# A minibinder for a Hyphomicrobiales lipocalin-like protein

The target is a lipocalin-like domain-containing protein from Hyphomicrobiales, and the sequence shown may cover just one domain of it. The site is an arginine-rich patch of strands with an adjoining loop that carries an aspartate. The binder is a helical minibinder of 92 residues.

Target sequence: MGLVSVALVAQPASASAGPFSGYQGSWTGSGSIATSNGNERIRCRASYAVDSTGNSLTQRLTCASDSYRFVVVSEVVASGSRISGSWSETTRSLNGSLSGTAADGRYNAHVSGGGFTANISVNSSARHQTVTISTGASNIRRVSMTLQKGG

Starting design: NLLLQEILLERLEEVPTKEELMDLYFDEDFFLDLADAVIEREGGMSAEEEEALREEARRQARRAIRYMADNLSDEERREYIAEQLEEVRRQQ

In silico complex, binder last:
């Protein structure tokens, strides 16, 4: 039996080869929220669920400042470096779609829905993330934060 | 609102650590329960007044929690709360 079945014992696909590899878990941190009424510090908690390929992400982000609170839930899927999905923000009953790119620890997305638009940029390493959210015409103008994994 | 401030301080006095204090910063039920306690003692509030009180409770509570968490040790916080409670009660 002169077969080449050795080639079929390929190494398992990297357990988390997709762009969301390493996001899995709980993250906390702080930053700022800039609004038409001024700036405030925010504190944030994030929960990420990532599938074994690293290409599917479910995210829950809760942030609060003295005056503001928001909770964002999103579901994002990657095909290569391109991403798409949905988002909702529960305290204002907004929801919509998400599209963008993600590769090499960088995630850039445009979100829209209900008259709201924003651009999201995340730079992620094994235990640190920086997140910037820039909005269109909204009282909330910009949210930025640094998150650390585990607390 | 001195009653709100008094009840807030009494409840924060029962929080043993900075970590548990910061959990309250995110805890909407804590703020709603605080506002409900004031509504019960005051009585006679319109729905509009109750909503304004809920907003005030959130803002006042978050500011107090942030100040204590950022600036005080657990022991300093307990002393701070005791002093503030004495002051609030004196004003009533």
């Amino acid at each position: 039996m002169g077969l080449v079945s050795v080639a079929l014992v390929a190494q398992p696909a990297s357990a988390s080869a997709g762009p969301f590899s390493g996001y899995q878990g709980s993250w906390t941190g702080s930053g700022s929220i800039a609004t038409s009424n001024g700036n405030e510090r925010i504190r944030c908690r994030a929960s990420y669920a990532v599938d074994s390929t690293g290409n599917s992400l479910t995210q829950r982000l809760t942030c609060a400042s003295d005056s503001y609170r928001f909770v964002v839930v999103s579901e994002v899927v990657a095909s290569g470096s391109r991403i798409s999905g949905s988002w909702s923000e529960t305290t204002r009953s907004l929801n919509g779609s998400l599209s963008g790119t993600a590769a090499d620890g960088r995630y850039n997305a445009h979100v829209s829905g209900g008259g709201f638009t924003a651009n999201i940029s995340v730079n992620s390493s094994a235990r640190h993330q920086t997140v910037t959210i820039s909005t269109g015409a909204s009282n909330i103008r910009r949210v930025s934060m640094t998150l650390q994994k585990g607390g | 609102n001195l009653l709100l401030q008094e009840i807030l301080l009494e409840r924060l006095e029962e929080v043993p650590t900075k970590e548990e204090l910061m959990d309250l910063y995110f805890d909407e039920d804590f703020f709603l329960d605080l506002a409900d306690a004031v509504i019960e003692r005051e009585g006679g509030m319109s729905a509009e007044e109750e909503e304004a009180l809920r907003e005030e409770a959130r803002r006042q509570a978050r500011r107090a929690i942030r100040y204590m968490a950022d600036n005080l040790s657990d022991e300093e916080r307990r002393e701070y709360i005791a002093e503030q409670l004495e002051e609030v009660r004196r004003q009533q």

All structures and outcomes here are computed predictions, and none has been checked by experiment.

In the starting model, the binder's second helix lies against target Arg43, Cys44, Arg45 and Ala64. Its fourth helix reaches target Ser65 and Asp66 in the loop, along with Arg41 and Arg43 on the strand. Each trial mutates the working design, meaning the best design so far, and is compared with it.

## The second helix and the target strands

Trial 1 combines Phe26Tyr, Arg59Glu and Arg66Met, and the model expects binding to fall. Binder Phe26, on the second helix, rests against target Arg43, Cys44, Arg45 and Ala64. On the fourth helix, Arg66 forms a salt bridge with target Asp66, which binder Arg59 only grazes. The mutations add a hydroxyl to the ring, remove that bridge's positive charge and put an acid near Asp66. Any of these could be responsible, and the variant cannot be placed reliably on the target.

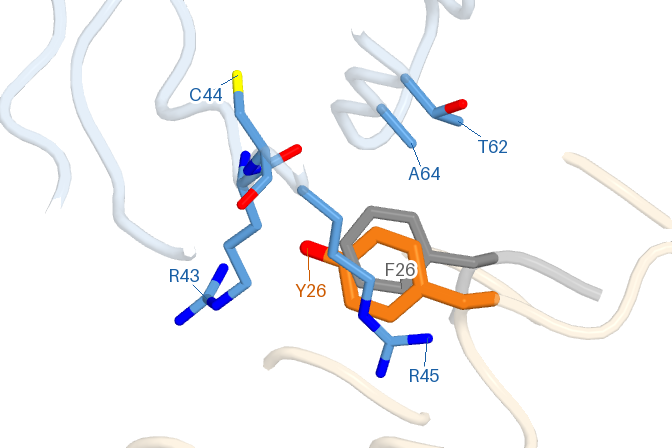
Phe26Tyr is overlaid on the earlier pose, with the old side chain gray, the new one orange, and target Arg43, Cys44, Arg45, Thr62 and Ala64 blue. The close-ups each come from a single predicted structure, whose polar contacts are dashed; the text goes by what most predictions agree on, which may be fewer bonds.

Trial 2 is Asp23Gln, and the predicted direction of binding is downward. Binder Asp23, on the second helix, pairs with the charge of target Arg45. Glutamine can hydrogen-bond but is neutral, so loss of the salt bridge is the likely cause, although the variant's position is too uncertain to show new contacts.

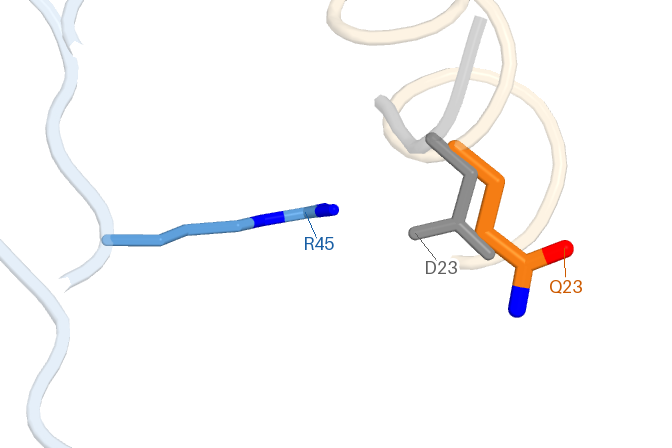
Asp23Gln is overlaid on the earlier pose beside target Arg45.

Trial 3 assesses the Phe26Val variant, whose modelled binding is weaker than that of the working design. No dependable bound arrangement emerges. A phenyl ring offers a broad face to the long side chains of target Arg43 and Arg45, and valine is probably too short to cover that surface. Valine is also less suited to a helix.

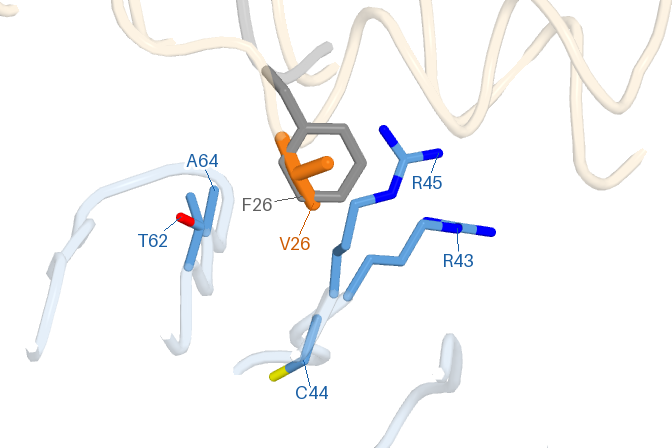
Phe26Val is shown with target Arg43, Cys44, Arg45, Thr62 and Ala64.

In trial 4, Asp23Phe, Tyr25His and Arg63Lys together weaken predicted binding. Binder Tyr25, on the second helix, lies against target Arg43, Ala64 and Ser65 and hydrogen-bonds to the backbone and side chain of Asp66. Binder Arg63 touches Asp66 from the fourth helix. The model cannot settle where this variant sits. Losing the acid at position 23 fits trial 2, but the shorter reach of histidine or the switch to lysine may also contribute.

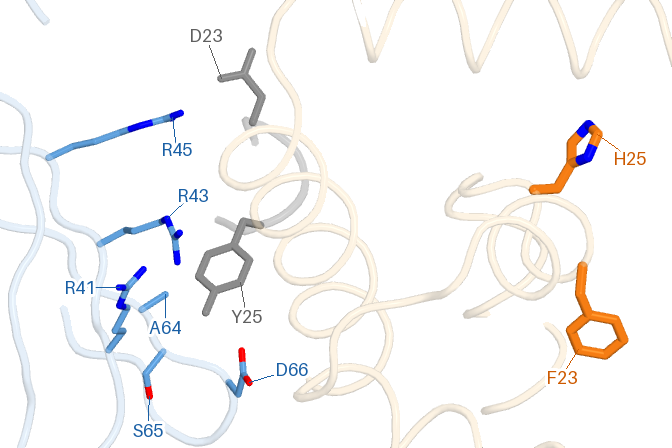
Tyr25His and Asp23Phe are overlaid on the earlier pose, with target Arg43, Arg45, Ala64 and Asp66 among the residues drawn.

Trial 5 brings Met22Thr, Tyr25Leu and Arg58Met, a set computed to be detrimental to binding. Binder Met22 leans on target Arg43 from the second helix, while Arg58, on the fourth, makes no lasting contact. A shorter side chain at 22 and the loss of the ring and hydroxyl at 25 plausibly thin the packing around Arg43, though there is no trustworthy complex to confirm it. The starting design remains the working design.

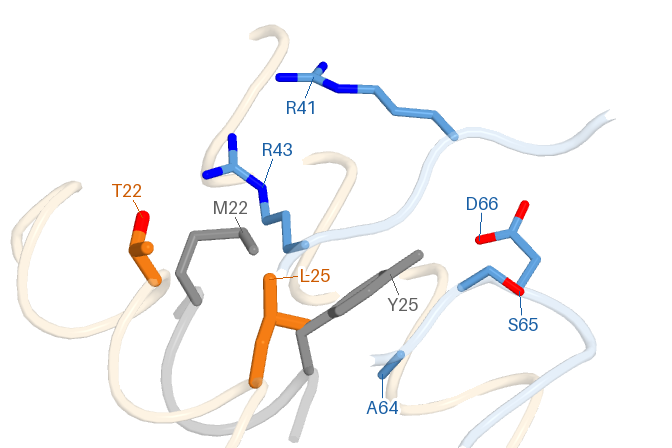
Tyr25Leu and Met22Thr are shown with target Arg41, Arg43, Ala64, Ser65 and Asp66.

## The scaffold and the rim of the interface

Trial 6 introduces Glu13Leu, Phe31Pro and Ala82Arg, which greatly raise predicted affinity over the working design. They sit on the binder's first, third and fifth helices, and none holds a contact with the target before or after.

The interface changes elsewhere. Binder Glu28 gains a salt bridge with target Arg69, and binder Arg59 settles against target Asp66. Binder Tyr25 gives up its contacts with target Ser65 and Asp66 and hydrogen-bonds to the backbone of Ala64. Proline restricts the backbone and might reposition nearby Glu28, but the effects of the three mutations cannot be separated. All three are carried forward.

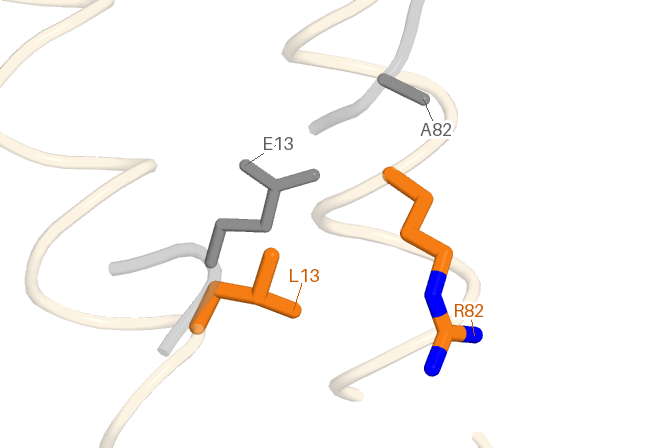
Glu13Leu and Ala82Arg are shown, with no target residue near enough to draw.

For Asp27Tyr, in trial 7, the model expects binding to fall sharply. Binder Asp27, in the loop between the second and third helices, just brushes target Arg69. Tyrosine keeps no regular contact, and binder Arg62 now lies near the like charge of Arg69. The bulky ring may disturb the loop, but the contacts alone do not explain so large a loss.

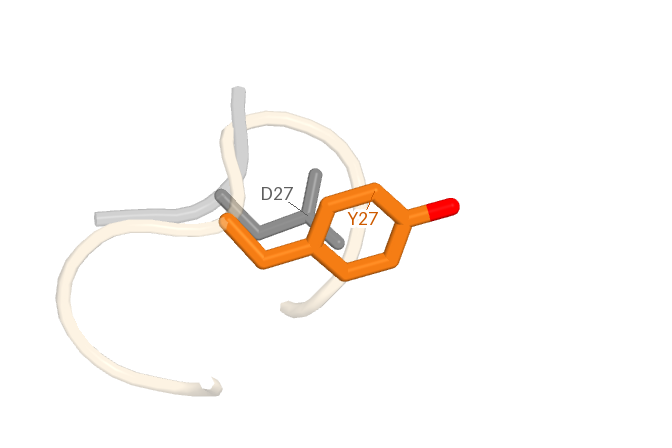
Asp27Tyr is shown, with no target residue within drawing range.

Trial 8 is Met22Ile, and the computed direction of binding is downward. Isoleucine still meets target Arg43. However, the backbone of binder Phe26 loses a hydrogen bond to target Arg69, and binder Arg62 loses its bond to the backbone of target Tyr68 while approaching Arg69. A branched side chain may fit less easily than flexible methionine, shifting the binder on the site.

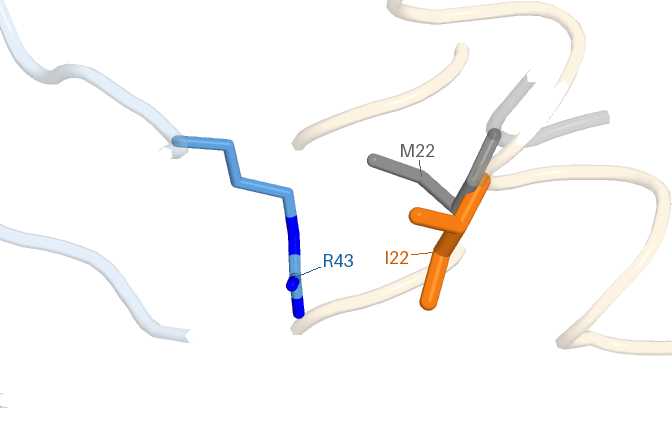
Met22Ile is shown beside target Arg43.

## The fourth helix and the target loop

Trial 9 assesses the variant with Arg59Ser, Arg62Ala and Arg63Gln, whose predicted binding is far weaker than that of the working design. Before mutation, binder Arg59 rests on target Asp66 and binder Arg63 forms a salt bridge with it. Binder Arg62 runs along target Ala64, Ser65 and Asp66, hydrogen-bonding to the backbone of Ser65 and Tyr68. The variant finds no well-defined position, probably because shorter, neutral side chains offer the loop neither the reach nor the charge of arginine.

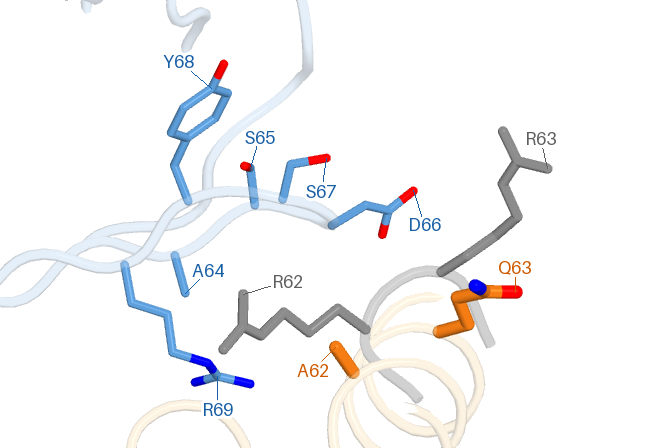
Arg62Ala and Arg63Gln are shown with the target stretch from Ala64 to Arg69.

In trial 10, Arg66Ile greatly weakens modelled binding. Binder Arg66 lies against target Arg43 and bridges to target Asp66, despite being near the positive charge of target Arg41. Isoleucine keeps the Arg43 contact and removes that repulsion, but loses the bridge, and binder Arg62 moves toward target Arg69. The charge pair appears to be worth much more than the repulsion costs.

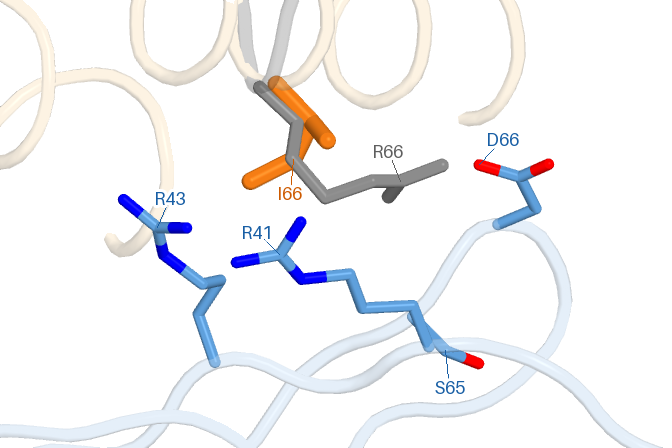
Arg66Ile is shown with target Arg41, Arg43, Ser65 and Asp66.

Trial 11 combines Arg59Pro, Arg62Gln and Arg66Ala, which are predicted to be highly detrimental to binding. Binder Gln62 keeps the hydrogen bond to the backbone of target Ser65, but loses the arginine's packing and its bond to Tyr68. Binder Pro59 hardly reaches target Asp66, and Ala66 only skims target Arg43, with no salt bridge. Binder Met22 also comes off target Arg43, and Tyr25 no longer lies snugly against target Ala64. Proline may distort the helix too, though trial 10 suggests that losing Arg66 could be enough.

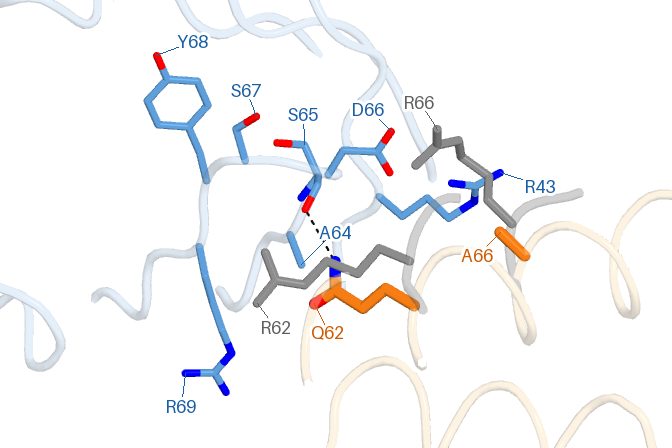
Arg62Gln and Arg66Ala are shown with target Arg43 and Ala64 through Arg69.

## The surface around target Arg43

In trial 12, Met22Ile, Tyr25Phe and Glu48Arg lower expected affinity far below the working design's baseline. Binder Phe25 still covers target Arg43 and Ala64, but lacks the hydroxyl and loses the hydrogen bond to the Ala64 backbone. Binder Ile22 only grazes target Arg43 and Arg45, and position 48, on the fourth helix, has no lasting contact in either form. Binder Arg59 also leaves target Asp66, while binder Arg62 loses hold of target Ala64 and Tyr68 and nears Arg69. The drop exceeds that for Met22Ile alone, which may reflect the missing hydroxyl, although Glu48Arg cannot be excluded.

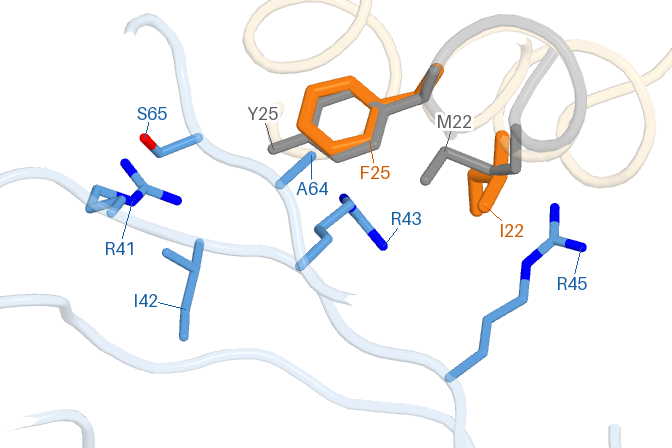
Tyr25Phe and Met22Ile are shown with target residues including Arg43, Arg45 and Ala64.

For Met22Ile, Gly44Ser and Glu83Tyr, in trial 13, the model expects binding to fall. Binder positions 44, in a loop, and 83, on the fifth helix, do not engage the target before or after. Binder Ile22 makes only glancing contact with target Arg43, and binder Arg66 stops resting on it. The outcome resembles trial 8, so the shared isoleucine may account for it.

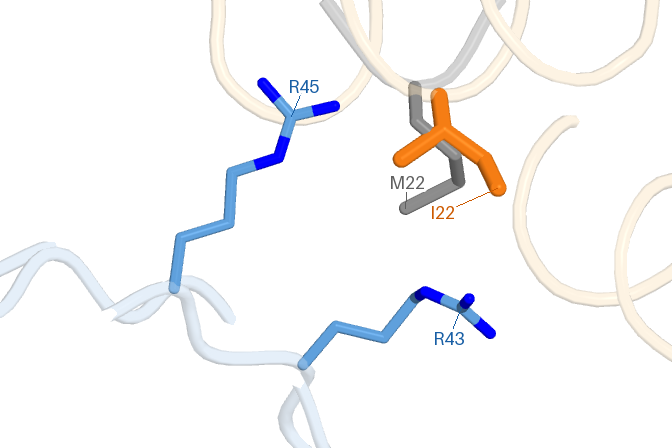
Met22Ile is shown with target Arg43 and Arg45.

## From target Ala64 to Arg69

Trial 14 joins Glu28Ala, Arg59Lys and Arg62Ile, and the predicted direction of binding is steeply downward. Binder Ala28, on the third helix, still touches target Arg69 but cannot form the salt bridge. Binder Lys59 merely brushes target Asp66 and Ser67, and Ile62 retains only packing against target Ser65. Binder Arg66 also slips off target Arg43. An isoleucine side chain cannot donate hydrogen bonds to the loop backbone, which is a plausible part of the loss.

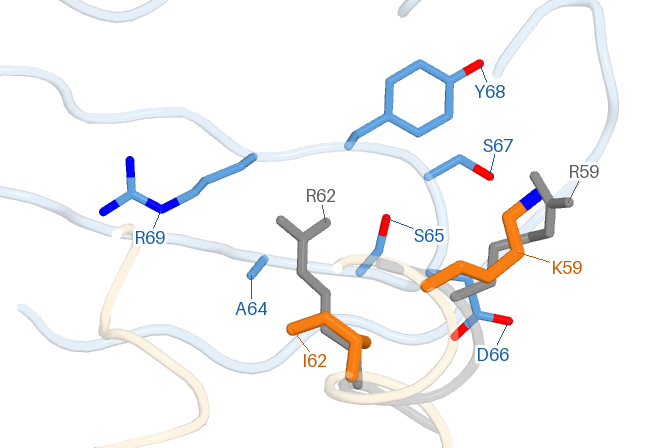
Arg62Ile and Arg59Lys are shown with target Ala64 through Arg69.

Trial 15 assesses Arg62Trp alone, and its computed binding is far weaker than that of the working design. The model gives no reliable placement. Tryptophan is large but rigid and uncharged, and probably cannot follow the target loop to the backbone of Ser65 and Tyr68 as arginine does. This isolates a position that trials 9, 11 and 14 change only alongside others.

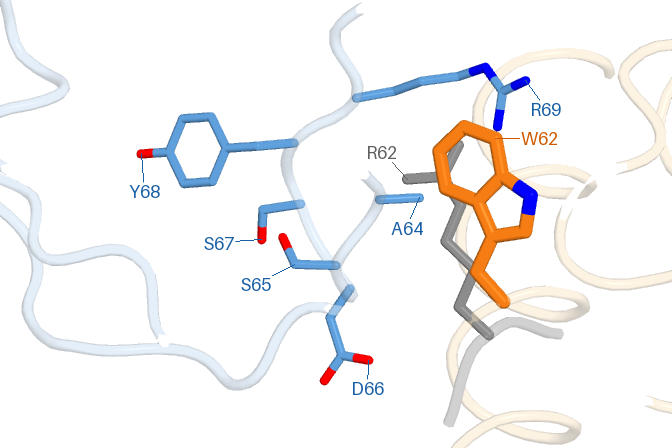
Arg62Trp is shown with target Ala64, Ser65, Asp66, Ser67, Tyr68 and Arg69.

In trial 16, Asp27Ser strengthens predicted binding and is kept. Like aspartate, serine in this binder loop only brushes target Arg69, and neighbouring binder Glu28 loses its salt bridge to that arginine. The contacts do not explain the gain. A small polar residue may suit the loop's shape, which would also fit the poor result with tyrosine.

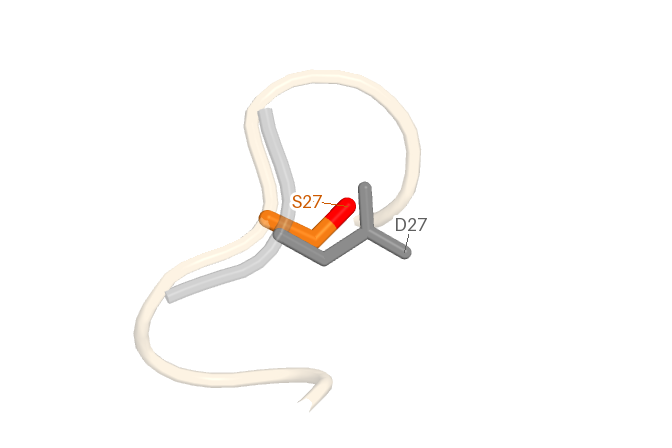
Asp27Ser is shown, with no target residue close enough to appear.

## The interface as a whole

The best design overall comes from trial 16 and carries Glu13Leu, Asp27Ser, Phe31Pro and Ala82Arg. It is predicted to bind far better than the starting design, and its interface is modelled with confidence.

Final design: NLLLQEILLERLLEVPTKEELMDLYFSEDFPLDLADAVIEREGGMSAEEEEALREEARRQARRAIRYMADNLSDEERREYIREQLEEVRRQQ

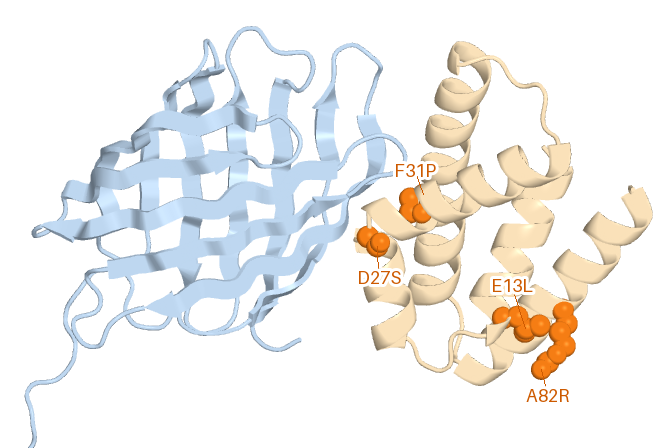
The final complex is shown with the target pale blue, the binder pale orange, and side chains that differ from the start as orange spheres.

The predictions favor a binder that complements both the basic strands and the acidic loop. Over the strands, this means acids at binder position 23, facing target Arg45, and position 70, facing target Arg41 and Arg43, although Asp70 is never varied. Flexible Met22 and aromatic Tyr25 and Phe26 cover the surface around target Arg43, with the tyrosine also bonding to the target backbone.

At the loop, the predictions favor arginines. Single mutations support binder Arg62, which hydrogen-bonds to the target backbone, and binder Arg66, which pairs with target Asp66. Binder Arg59 and Arg63 also meet Asp66, but are changed only in combinations. Nearby like charges seem tolerable, since the final design has binder Arg62 near target Arg69 and binder Arg66 near target Arg41.

The changes to avoid are neutralizing binder Asp23, replacing Arg62 or Arg66, putting beta-branched residues at 22 or 26, and placing a bulky ring at 27. The predicted gains come from keeping the main contact residues and adjusting the rim and scaffold around them.